The target was the PTS ascorbate transporter subunit IIB of an Actinomycetes bacterium: MRIYCVCGAGIGTSVILARNAQKVLSELGIAADVTAVAMANLGQLPAAQLILATKDVAEDLILTNSEIVVLKSALDLPELKNALTAALS

The starting binder was an antibody Fv: VH: EVKLVESGGGLVKPGGSLKLSCAASGFSLSINHMSWIRQTPEKRLEWVATIFAFSGKEYYPDSVKGRFTISKDNARNTLYLQMSSLRSGDTALYYCTRDMDYDTGERVWGQGTTVTVSS VL: DVLMTQTPLSLPVSLGDQASISCRSSQSLLTKVGVNILEWYLQKPGQSPKLLIYKASNRLSGVPDRFSGSGSGTDFTLKISRVEAEDLGVYYCFQDLNGRYTFGSGTKLEIK

Predicted complex (target, then binder):
């Protein structure tokens, strides 16, 4: 399973989100390939099953083969855990 | 090997109902978007329903909204299309699709099941 | 919904000819990430449709290089540089913007 992380605050924040997402997925026992991606590069990459995006970029993401999980904050670990648990059961 | 097998098609009168099934193998419905796409006798391809893998959100064109319901059973790896209030314009070969192979980029199609709506 | 207008509806050719098929959408298919969400399919008799081109210009693995896709926004073209017998069938353009899918009406590529 491939997951991309995209944030409006730049690639550094996306890397923190991706690291936190990988930690949560490991706690859930879910194997996934989690990558931080700059929005400008997203169109050049293979499709992902899931995109974790902050609200400020989510409405600009029109990639029909990915399900988009919208986060208020890239740094809110409880929000991320709840969102990933809800999306991936 | 990825395989989709549709079933449940047949002859039905206008206003009638029918439920189609699509048995999937070689992949999991729990992580794949799935759709129903039909081909009319005139060879037009028309999308009729999509269900998203994770949220389970359903999408329909206006032509079938309120009459058709897509659903899935992840435990049985089976996709369904419940059709009601059928019209002659619903006569078609109905394909089940896995919307994307995330390794190859390919949409995978079944062989289809025929629905005929006739008096 | 996005309307997809495909021309011509029928394209008679001789083997070895170049073929060109046009698809026009009622809305731009170019996303803010720089990707055109447009695909080309070939359906041979008795078969399901097969993907040839995705993102307007990318050939699927195993598709011969005589197939090329071009265009952006609302106007797209599929070209076949030298038609072979295996290329005969009906070609469809397709868009899947926002989970709402539409197909072109099809172009039948057939022998003169």
């Amino acid at each position: 399973m491939r997951i991309y992380c995209v944030c409006g605050a730049g690639i550094g924040t996306s890397v923190i989100l991706a690291r936190n997402a990988q930690k949560v997925l490991s706690e859930l026992g879910i194997a996934a390939d989690v990558t931080a991606v700059a929005m400008a590069n997203l169109g050049q990459l293979p499709a992902a099953q899931l995109i974790l995006a902050t609200k400020d970029v989510a409405e600009d993401l029109i990639l029909t083969n990915s399900e988009i999980v919208v986060l208020k904050s890239a740094l809110d670990l409880p929000e991320l855990k709840n969102a990933l648990t809800a999306a991936l059961s | 090997e990825v395989k989709l097998v549709e079933s449940g098609g047949g002859l039905v009168k206008p206003g009638g109902s029918l439920k189609l099934s699509c048995a999937a193998s070689g992949f999991s419905l729990s992580i794949n978007h799935m759709s129903w796409i039909r081909q009319t006798p005139e060879k037009r391809l028309e999308w009729v329903a999509t269900i998203f893998a994770f949220s389970g959100k359903e999408y329909y064109p206006d032509s079938v909204k309120g009459r058709f319901t897509i659903s899935k059973d992840n435990a049985r790896n089976t996709l369904y299309l419940q059709m009601s209030s059928l019209r002659s314009g619903d006569t078609a070969l109905y394909y089940c699709t896995r919307d994307m192979d995330y390794d190859t980029g390919e949409r995978v199609w079944g062989q289809g099941t025929t629905v005929t709506v006739s008096s | 919904d996005v309307l997809m207008t495909q021309t011509p509806l029928s394209l008679p050719v001789s083997l070895g000819d170049q073929a060109s098929i046009s698809c026009r959408s009622s809305q731009s298919l170019l996303t803010k990430v720089g990707v055109n969400i447009l695909e080309w399919y070939l359906q041979k008799p008795g078969q399901s449709p097969k993907l040839l081109i995705y993102k307007a210009s990318n050939r699927l693995s195993g598709v011969p290089d005589r197939f090329s896709g071009s265009g952006s926004g609302t106007d797209f073209t599929l070209k076949i540089s030298r038609v072979e017998a295996e290329d005969l069938g009906v070609y469809y353009c397709f868009q899947d913007l926002n989970g709402r899918y539409t197909f072109g009406s099809g172009t039948k590529l057939e022998i003169k």

The site ran from target helix residues M39, L42 and G43, across the 45–49 and 60–66 stretches, to strand residues R2, L50 and E67, with M1, A87 and L88 nearby. Numbering is sequential along each chain. Binder residues carry VH or VL, and all others are the target's.

Nothing was measured in the lab: every structure was predicted, and every effect was judged from those predictions. Each variant was compared with the parent, the best design up to that point.

## Variant 1

We began with VH F54->I/S55->T and VL V35->I/K55->P. In CDR-H2, VH F54 had nestled among M1, Q49, L50, E67, A87 and L88, and VH S55 had hydrogen-bonded to E67. VL V35 had touched G43, and VL K55 had bonded to the G43 and L45 backbone.

The variant scored far below the parent, with no reliable placement on the target. Losing both the ring and the lysine's hydrogen-bond donor may have loosened two sides of the site.

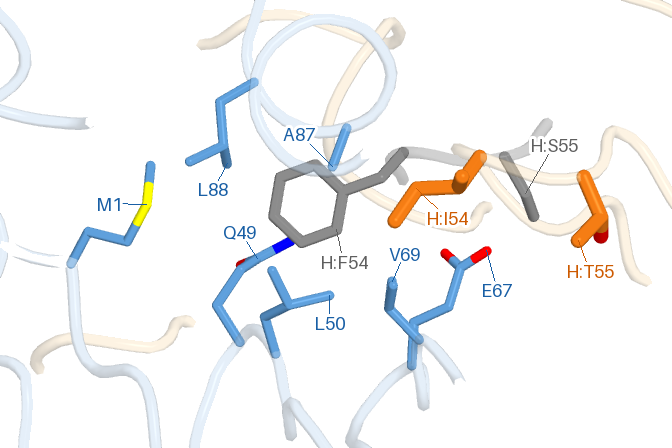
VH F54->I/S55->T near Q49, L50, E67 and L88, with old side chains gray, new ones orange and target residues blue. Dashes in these pictures mark polar contacts in a single prediction; the text follows the consensus of the predictions, so the two can differ.

## Variant 2

VH G105->E altered a CDR-H3 glycine that had no consistent target contact.

It scored level with the parent and was not kept. The glutamate only grazed P46 and A47, which offered no charged partner. Elsewhere, VL V33 reached G43 while VL K55 lost its bond there.

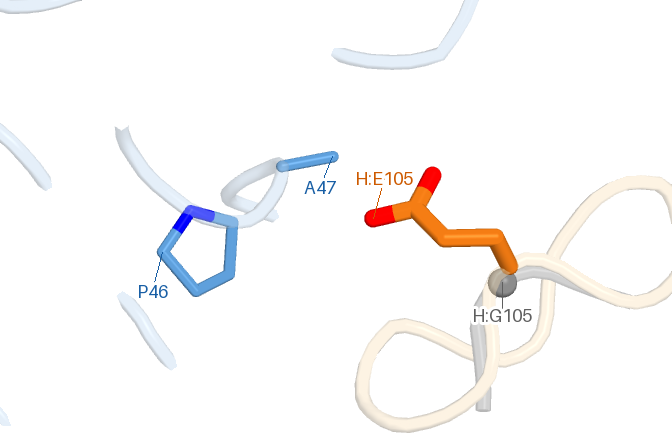
VH G105->E beside P46 and A47.

## Variant 3

VL V33->I lengthened a CDR-L1 side chain that had rested on M39.

Predicted binding was essentially unchanged, so the parent stayed. Isoleucine reached L42 and L63 as well as M39, but covering more of this hydrophobic patch was apparently not enough.

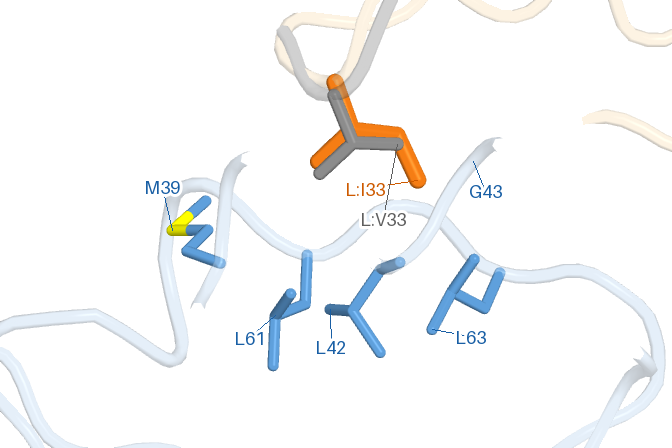
VL V33->I among M39, L42 and L63.

## Variant 4

Next came VH F54->L/D99->E and VL D96->E. VH F54 had lain against L50 and its neighbors, VH D99 had brushed N65, and VL D96, in CDR-L3, had hydrogen-bonded to T64.

The calculation strongly disfavored the combination and found no convincing pose. Leucine may not replace a flat ring, though either lengthened acid could also have been responsible.

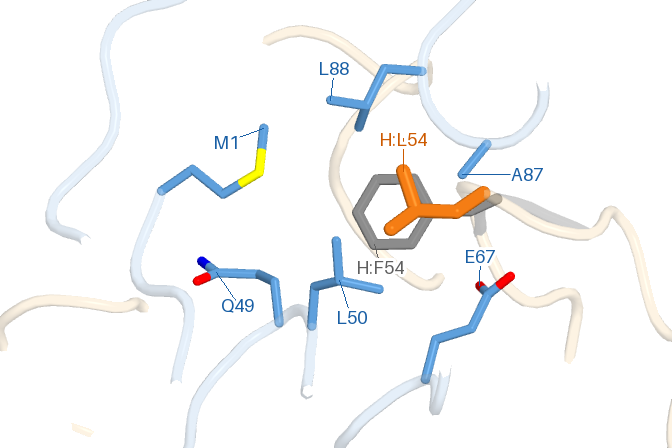
VH F54->L near Q49, L50, E67 and L88.

## Variant 5

VH F52->N/M100->S and VL V33->S/D96->Q changed four contacts. VH F52 had leaned on E67, VH M100 on A47 and N65, VL V33 on M39 and VL D96 on T64.

This variant was predicted to bind far worse, and its position was uncertain. Trading three hydrophobic side chains for small polar ones plausibly removed too much packing.

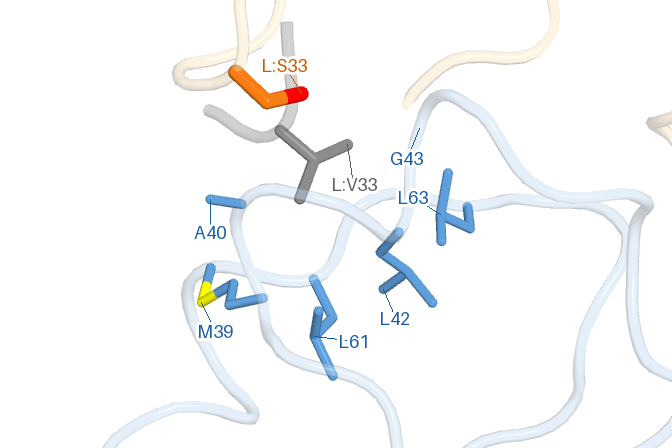
VL V33->S near M39, L42 and L63, with the variant laid onto the parent's pose.

## Variant 6

VL V33->I/D96->H/L97->Y/G99->N involved one chain only. VL V33 had contacted M39, VL D96 had bonded to T64, VL L97 had rested on I62, and VL G99 had skimmed T64.

The set scored above the parent and replaced it. VL I33 added L42, VL H96 preserved the T64 bonds, VL Y97 stayed on I62, and VL N99 remained marginal. Since the isoleucine alone had been neutral, the CDR-L3 mutations probably contributed, although the contacts did not show how.

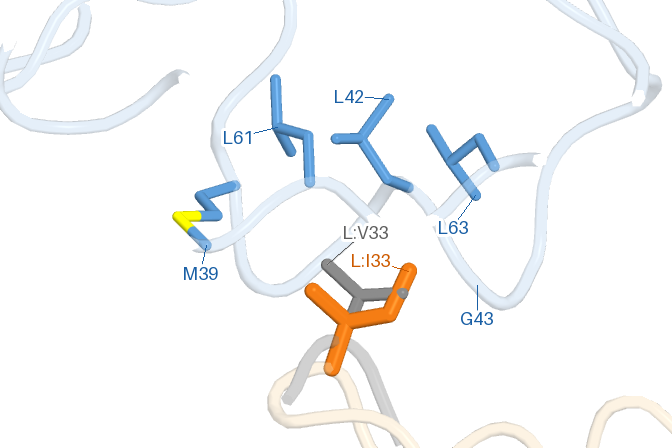
VL V33->I beside M39, L42 and L63.

## Variant 7

On this parent came VH F54->W/S55->G and VL T31->S/Y97->Q. The VH pair had held E67, with the ring also against L50 and L88. VL Y97 had covered I62, which VL T31 just reached.

The score fell far below the parent's, and no dependable pose emerged. Tryptophan may have been too bulky, but the serine hydroxyl and tyrosine ring disappeared too.

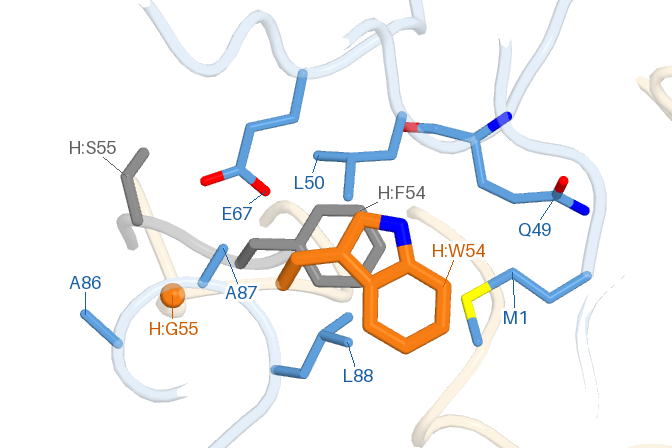
VH F54->W/S55->G near L50, E67, A87 and L88.

## Variant 8

VL H96->N replaced a residue that had bonded to T64 through both backbone and side chain.

The calculation had no real preference, and histidine stayed. Asparagine lay against T64 without those hydrogen bonds, suggesting that they were dispensable.

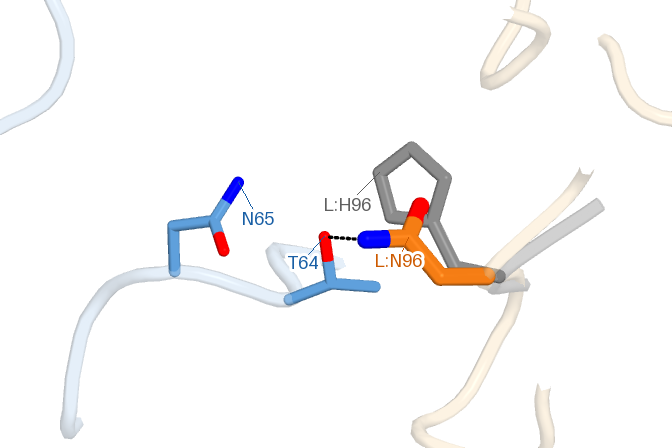
VL H96->N beside T64 and N65.

## Variant 9

VH Y102->V changed a CDR-H3 residue that had spread over A47, A48, Q49 and N65. Its side chain had bonded to the N65 backbone, and its own backbone to R2.

Predicted binding was worse. Valine retained only the R2 bond and Q49 contact, and VL H96 lost a bond to T64. The short side chain evidently could not span the two target loops.

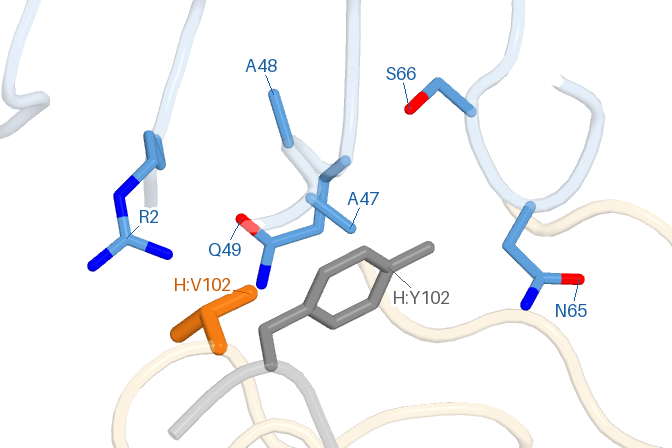
VH Y102->V among R2, A47, A48, Q49 and N65.

## Variant 10

Here the mutations were VH Y102->F and VL V35->Y/I37->F. The VH Y102 hydroxyl had bonded to the N65 backbone, VL V35 had sat on G43, and VL I37 had grazed I62 and T64.

The calculation heavily disfavored this variant. VH F102 kept R2 and the A47–Q49 stretch but lost N65, VL Y35 made no consistent contact, and VL F37 met L63 and T64. Neighbors shifted too: VH D103 gained a salt bridge to R2, while VH M100 left N65 and VL K55 lost G43. The missing hydroxyl or the bulkier VL residues could have been the cause.

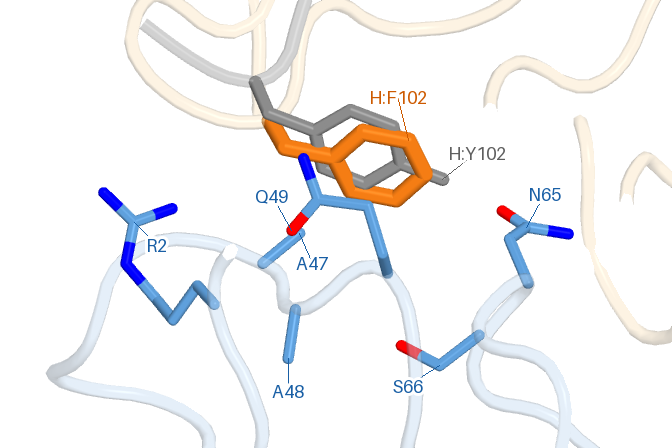
VH Y102->F near A47, A48, Q49 and N65.

## Variant 11

VH F52->Q/Y102->I and VL N99->D followed. VH F52 had covered E67, VH Y102 had bridged A47–Q49 and N65, and VL N99 had lightly touched T64.

Binding was predicted to be much worse, with no trustworthy pose. Removing two aromatic contacts together was a likely reason.

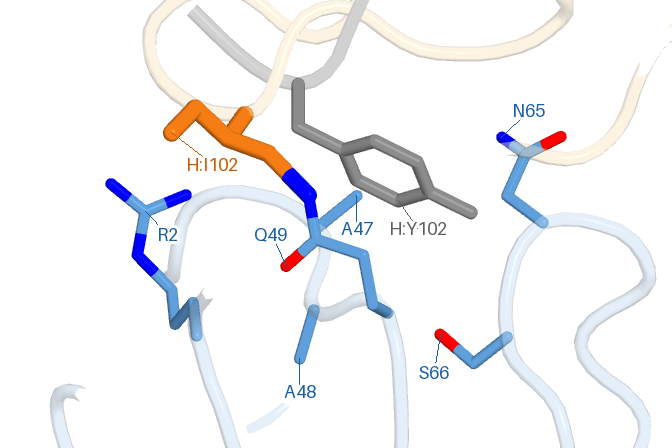
VH Y102->I near A47, Q49 and N65.

## Variant 12

We then had VH I31->H/Y102->Q and VL V35->Y. VH I31, in CDR-H1, had brushed M1 and Q49, VH Y102 had covered A47–Q49 and N65, and VL V35 had touched G43.

It scored below the parent. VH H31 settled on M1, and VL Y35 on G43. VH Q102 kept the R2 bond and added one to the M1 backbone, but gave up the ring's packing. The new contacts, including a VL Y101 bond to N65, seemingly did not compensate.

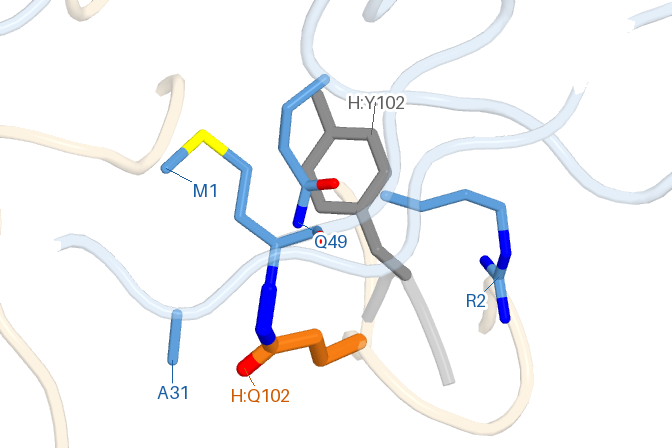
VH Y102->Q near M1, R2 and Q49, with the parent laid onto the new pose.

## Variant 13

This variant combined VH F52->Y/S55->T with VL K32->G/I33->W. Both VH residues had contacted E67, VL K32 had formed a salt bridge with D60, and VL I33 had lain on M39 and L42.

It was strongly disfavored and could not be placed reliably. Glycine could not keep the salt bridge, and the larger side chains may have crowded their neighbors.

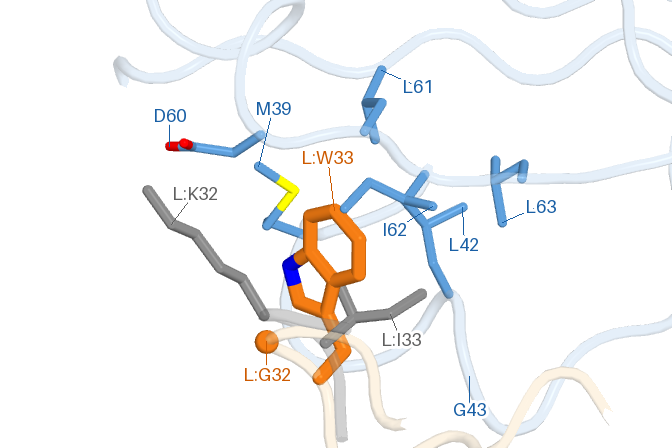
VL K32->G/I33->W near M39, L42 and D60.

## Variant 14

VH F54->D/D99->S and VL K32->E/N98->D came next. VH F54 had packed beside E67, and VL K32 had paired with D60. VH D99 had skimmed N65, and VL N98 had skimmed I62 and T64.

The variant scored far below the parent, without a credible pose. New acids where the binder had faced E67 and D60 suggested charge repulsion.

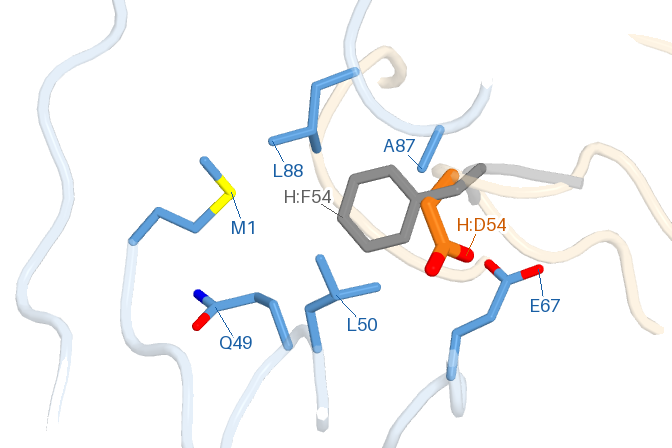
VH F54->D near L50, E67 and L88, with the variant laid onto the parent's pose.

## Variant 15

VH F52->D exchanged the ring that had rested on E67.

This single mutation was predicted to bind far worse and left no dependable pose. It probably both removed packing and set one negative charge against another.

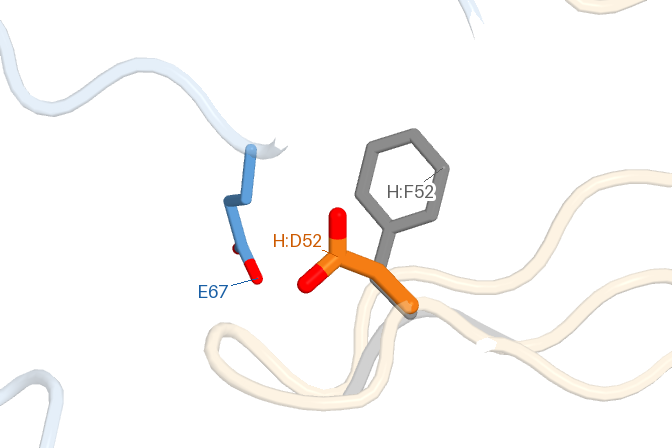
VH F52->D beside E67, with the variant laid onto the parent's pose.

## Variant 16

VL I37->M altered a CDR-L1 residue that had only just reached I62 and T64.

The calculation favored it, and it became the parent. Methionine packed against L63, presumably because its longer, flexible chain could reach that hydrophobic surface.

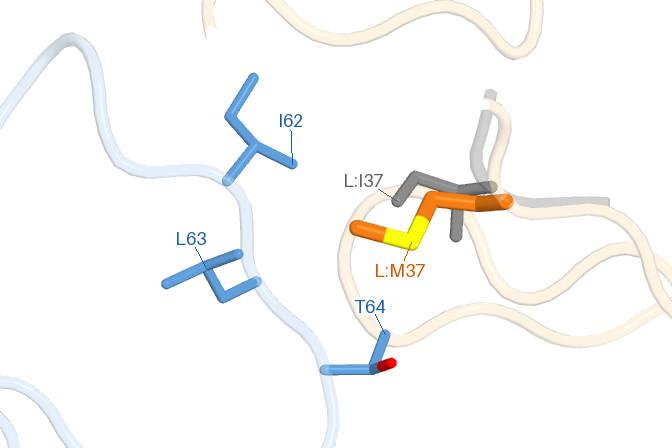
VL I37->M beside I62, L63 and T64.

## Variant 17

In VH F52->L/M100->H/G105->E, VH F52 had leaned on E67, VH M100 had touched A47 and N65, and VH G105 had lacked a steady partner.

The trio was predicted to bind better and was carried forward. VH L52 still covered E67, so a ring was not required there. VH H100 kept both contacts and added a hydrogen bond to N65, while VH E105 merely brushed P46. That bond was a plausible source of the gain, though the histidine was never tested alone.

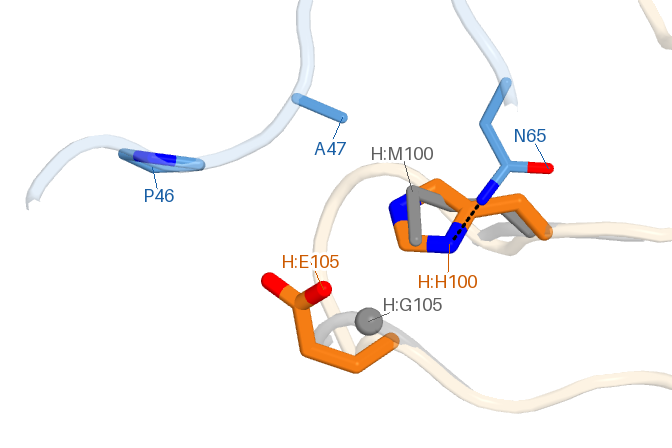
VH M100->H/G105->E near P46, A47 and N65.

## Variant 18

VH A53->D/H100->S came with VL N99->Y. The VH A53 backbone had bonded to E67, VH H100 had engaged A47 and N65, and VL N99 had grazed L63 and T64.

The result scored far below the parent. VH D53 put a negative charge close to E67, and VH S100 lost both A47 and the N65 bond. These changes probably outweighed new bonds from VL Y99 to the T64 backbone and from VH E105 to the A47 backbone.

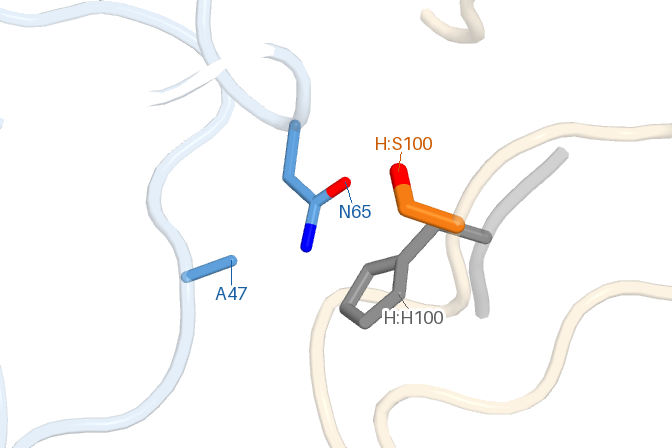
VH H100->S beside A47 and N65.

## The resulting design

The best design was variant 17: VH: EVKLVESGGGLVKPGGSLKLSCAASGFSLSINHMSWIRQTPEKRLEWVATILAFSGKEYYPDSVKGRFTISKDNARNTLYLQMSSLRSGDTALYYCTRDHDYDTEERVWGQGTTVTVSS VL: DVLMTQTPLSLPVSLGDQASISCRSSQSLLTKIGVNMLEWYLQKPGQSPKLLIYKASNRLSGVPDRFSGSGSGTDFTLKISRVEAEDLGVYYCFQHYNNRYTFGSGTKLEIK

It carried VH F52->L/M100->H/G105->E and VL V33->I/I37->M/D96->H/L97->Y/G99->N. It was predicted to bind far better than the start, with a confidently modelled interface.

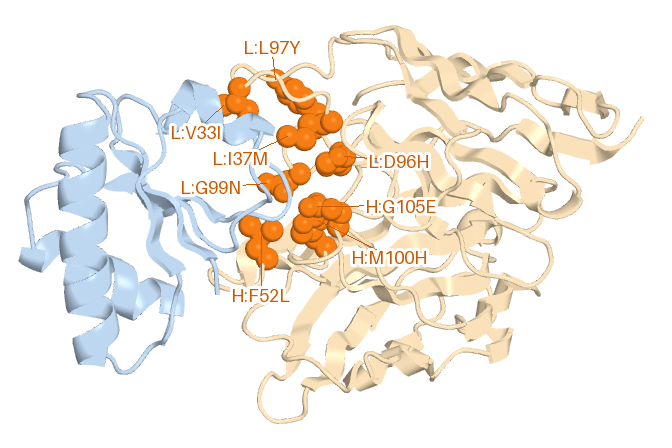
The whole final complex, with the target pale blue, the binder pale orange and side chains that differ from the start as orange spheres.

Around E67, the predictions favored a hydrophobic side chain at VH 52 and hydrogen bonds from VH A53, F54 and S55, with the phenylalanine against L50 and L88. Every replacement of VH F54 fared badly, though always alongside other mutations. In CDR-H3, they favored VH Y102 spanning A47–Q49 and N65, and a residue at VH 100, such as histidine, that could both pack and bond to N65.

In VL, they favored methionine at 37 reaching L63. The best design also had hydrophobic side chains at VL 33, 35 and 97 against M39, G43 and I62, a polar residue at VL 96 beside T64, VL K32 paired with D60, and VL K55 bonded to the G43 and L45 backbone.

The predictions argued against acids facing E67 and, less directly, D60, against shrinking VH Y102, and against trading broad packing for small polar side chains.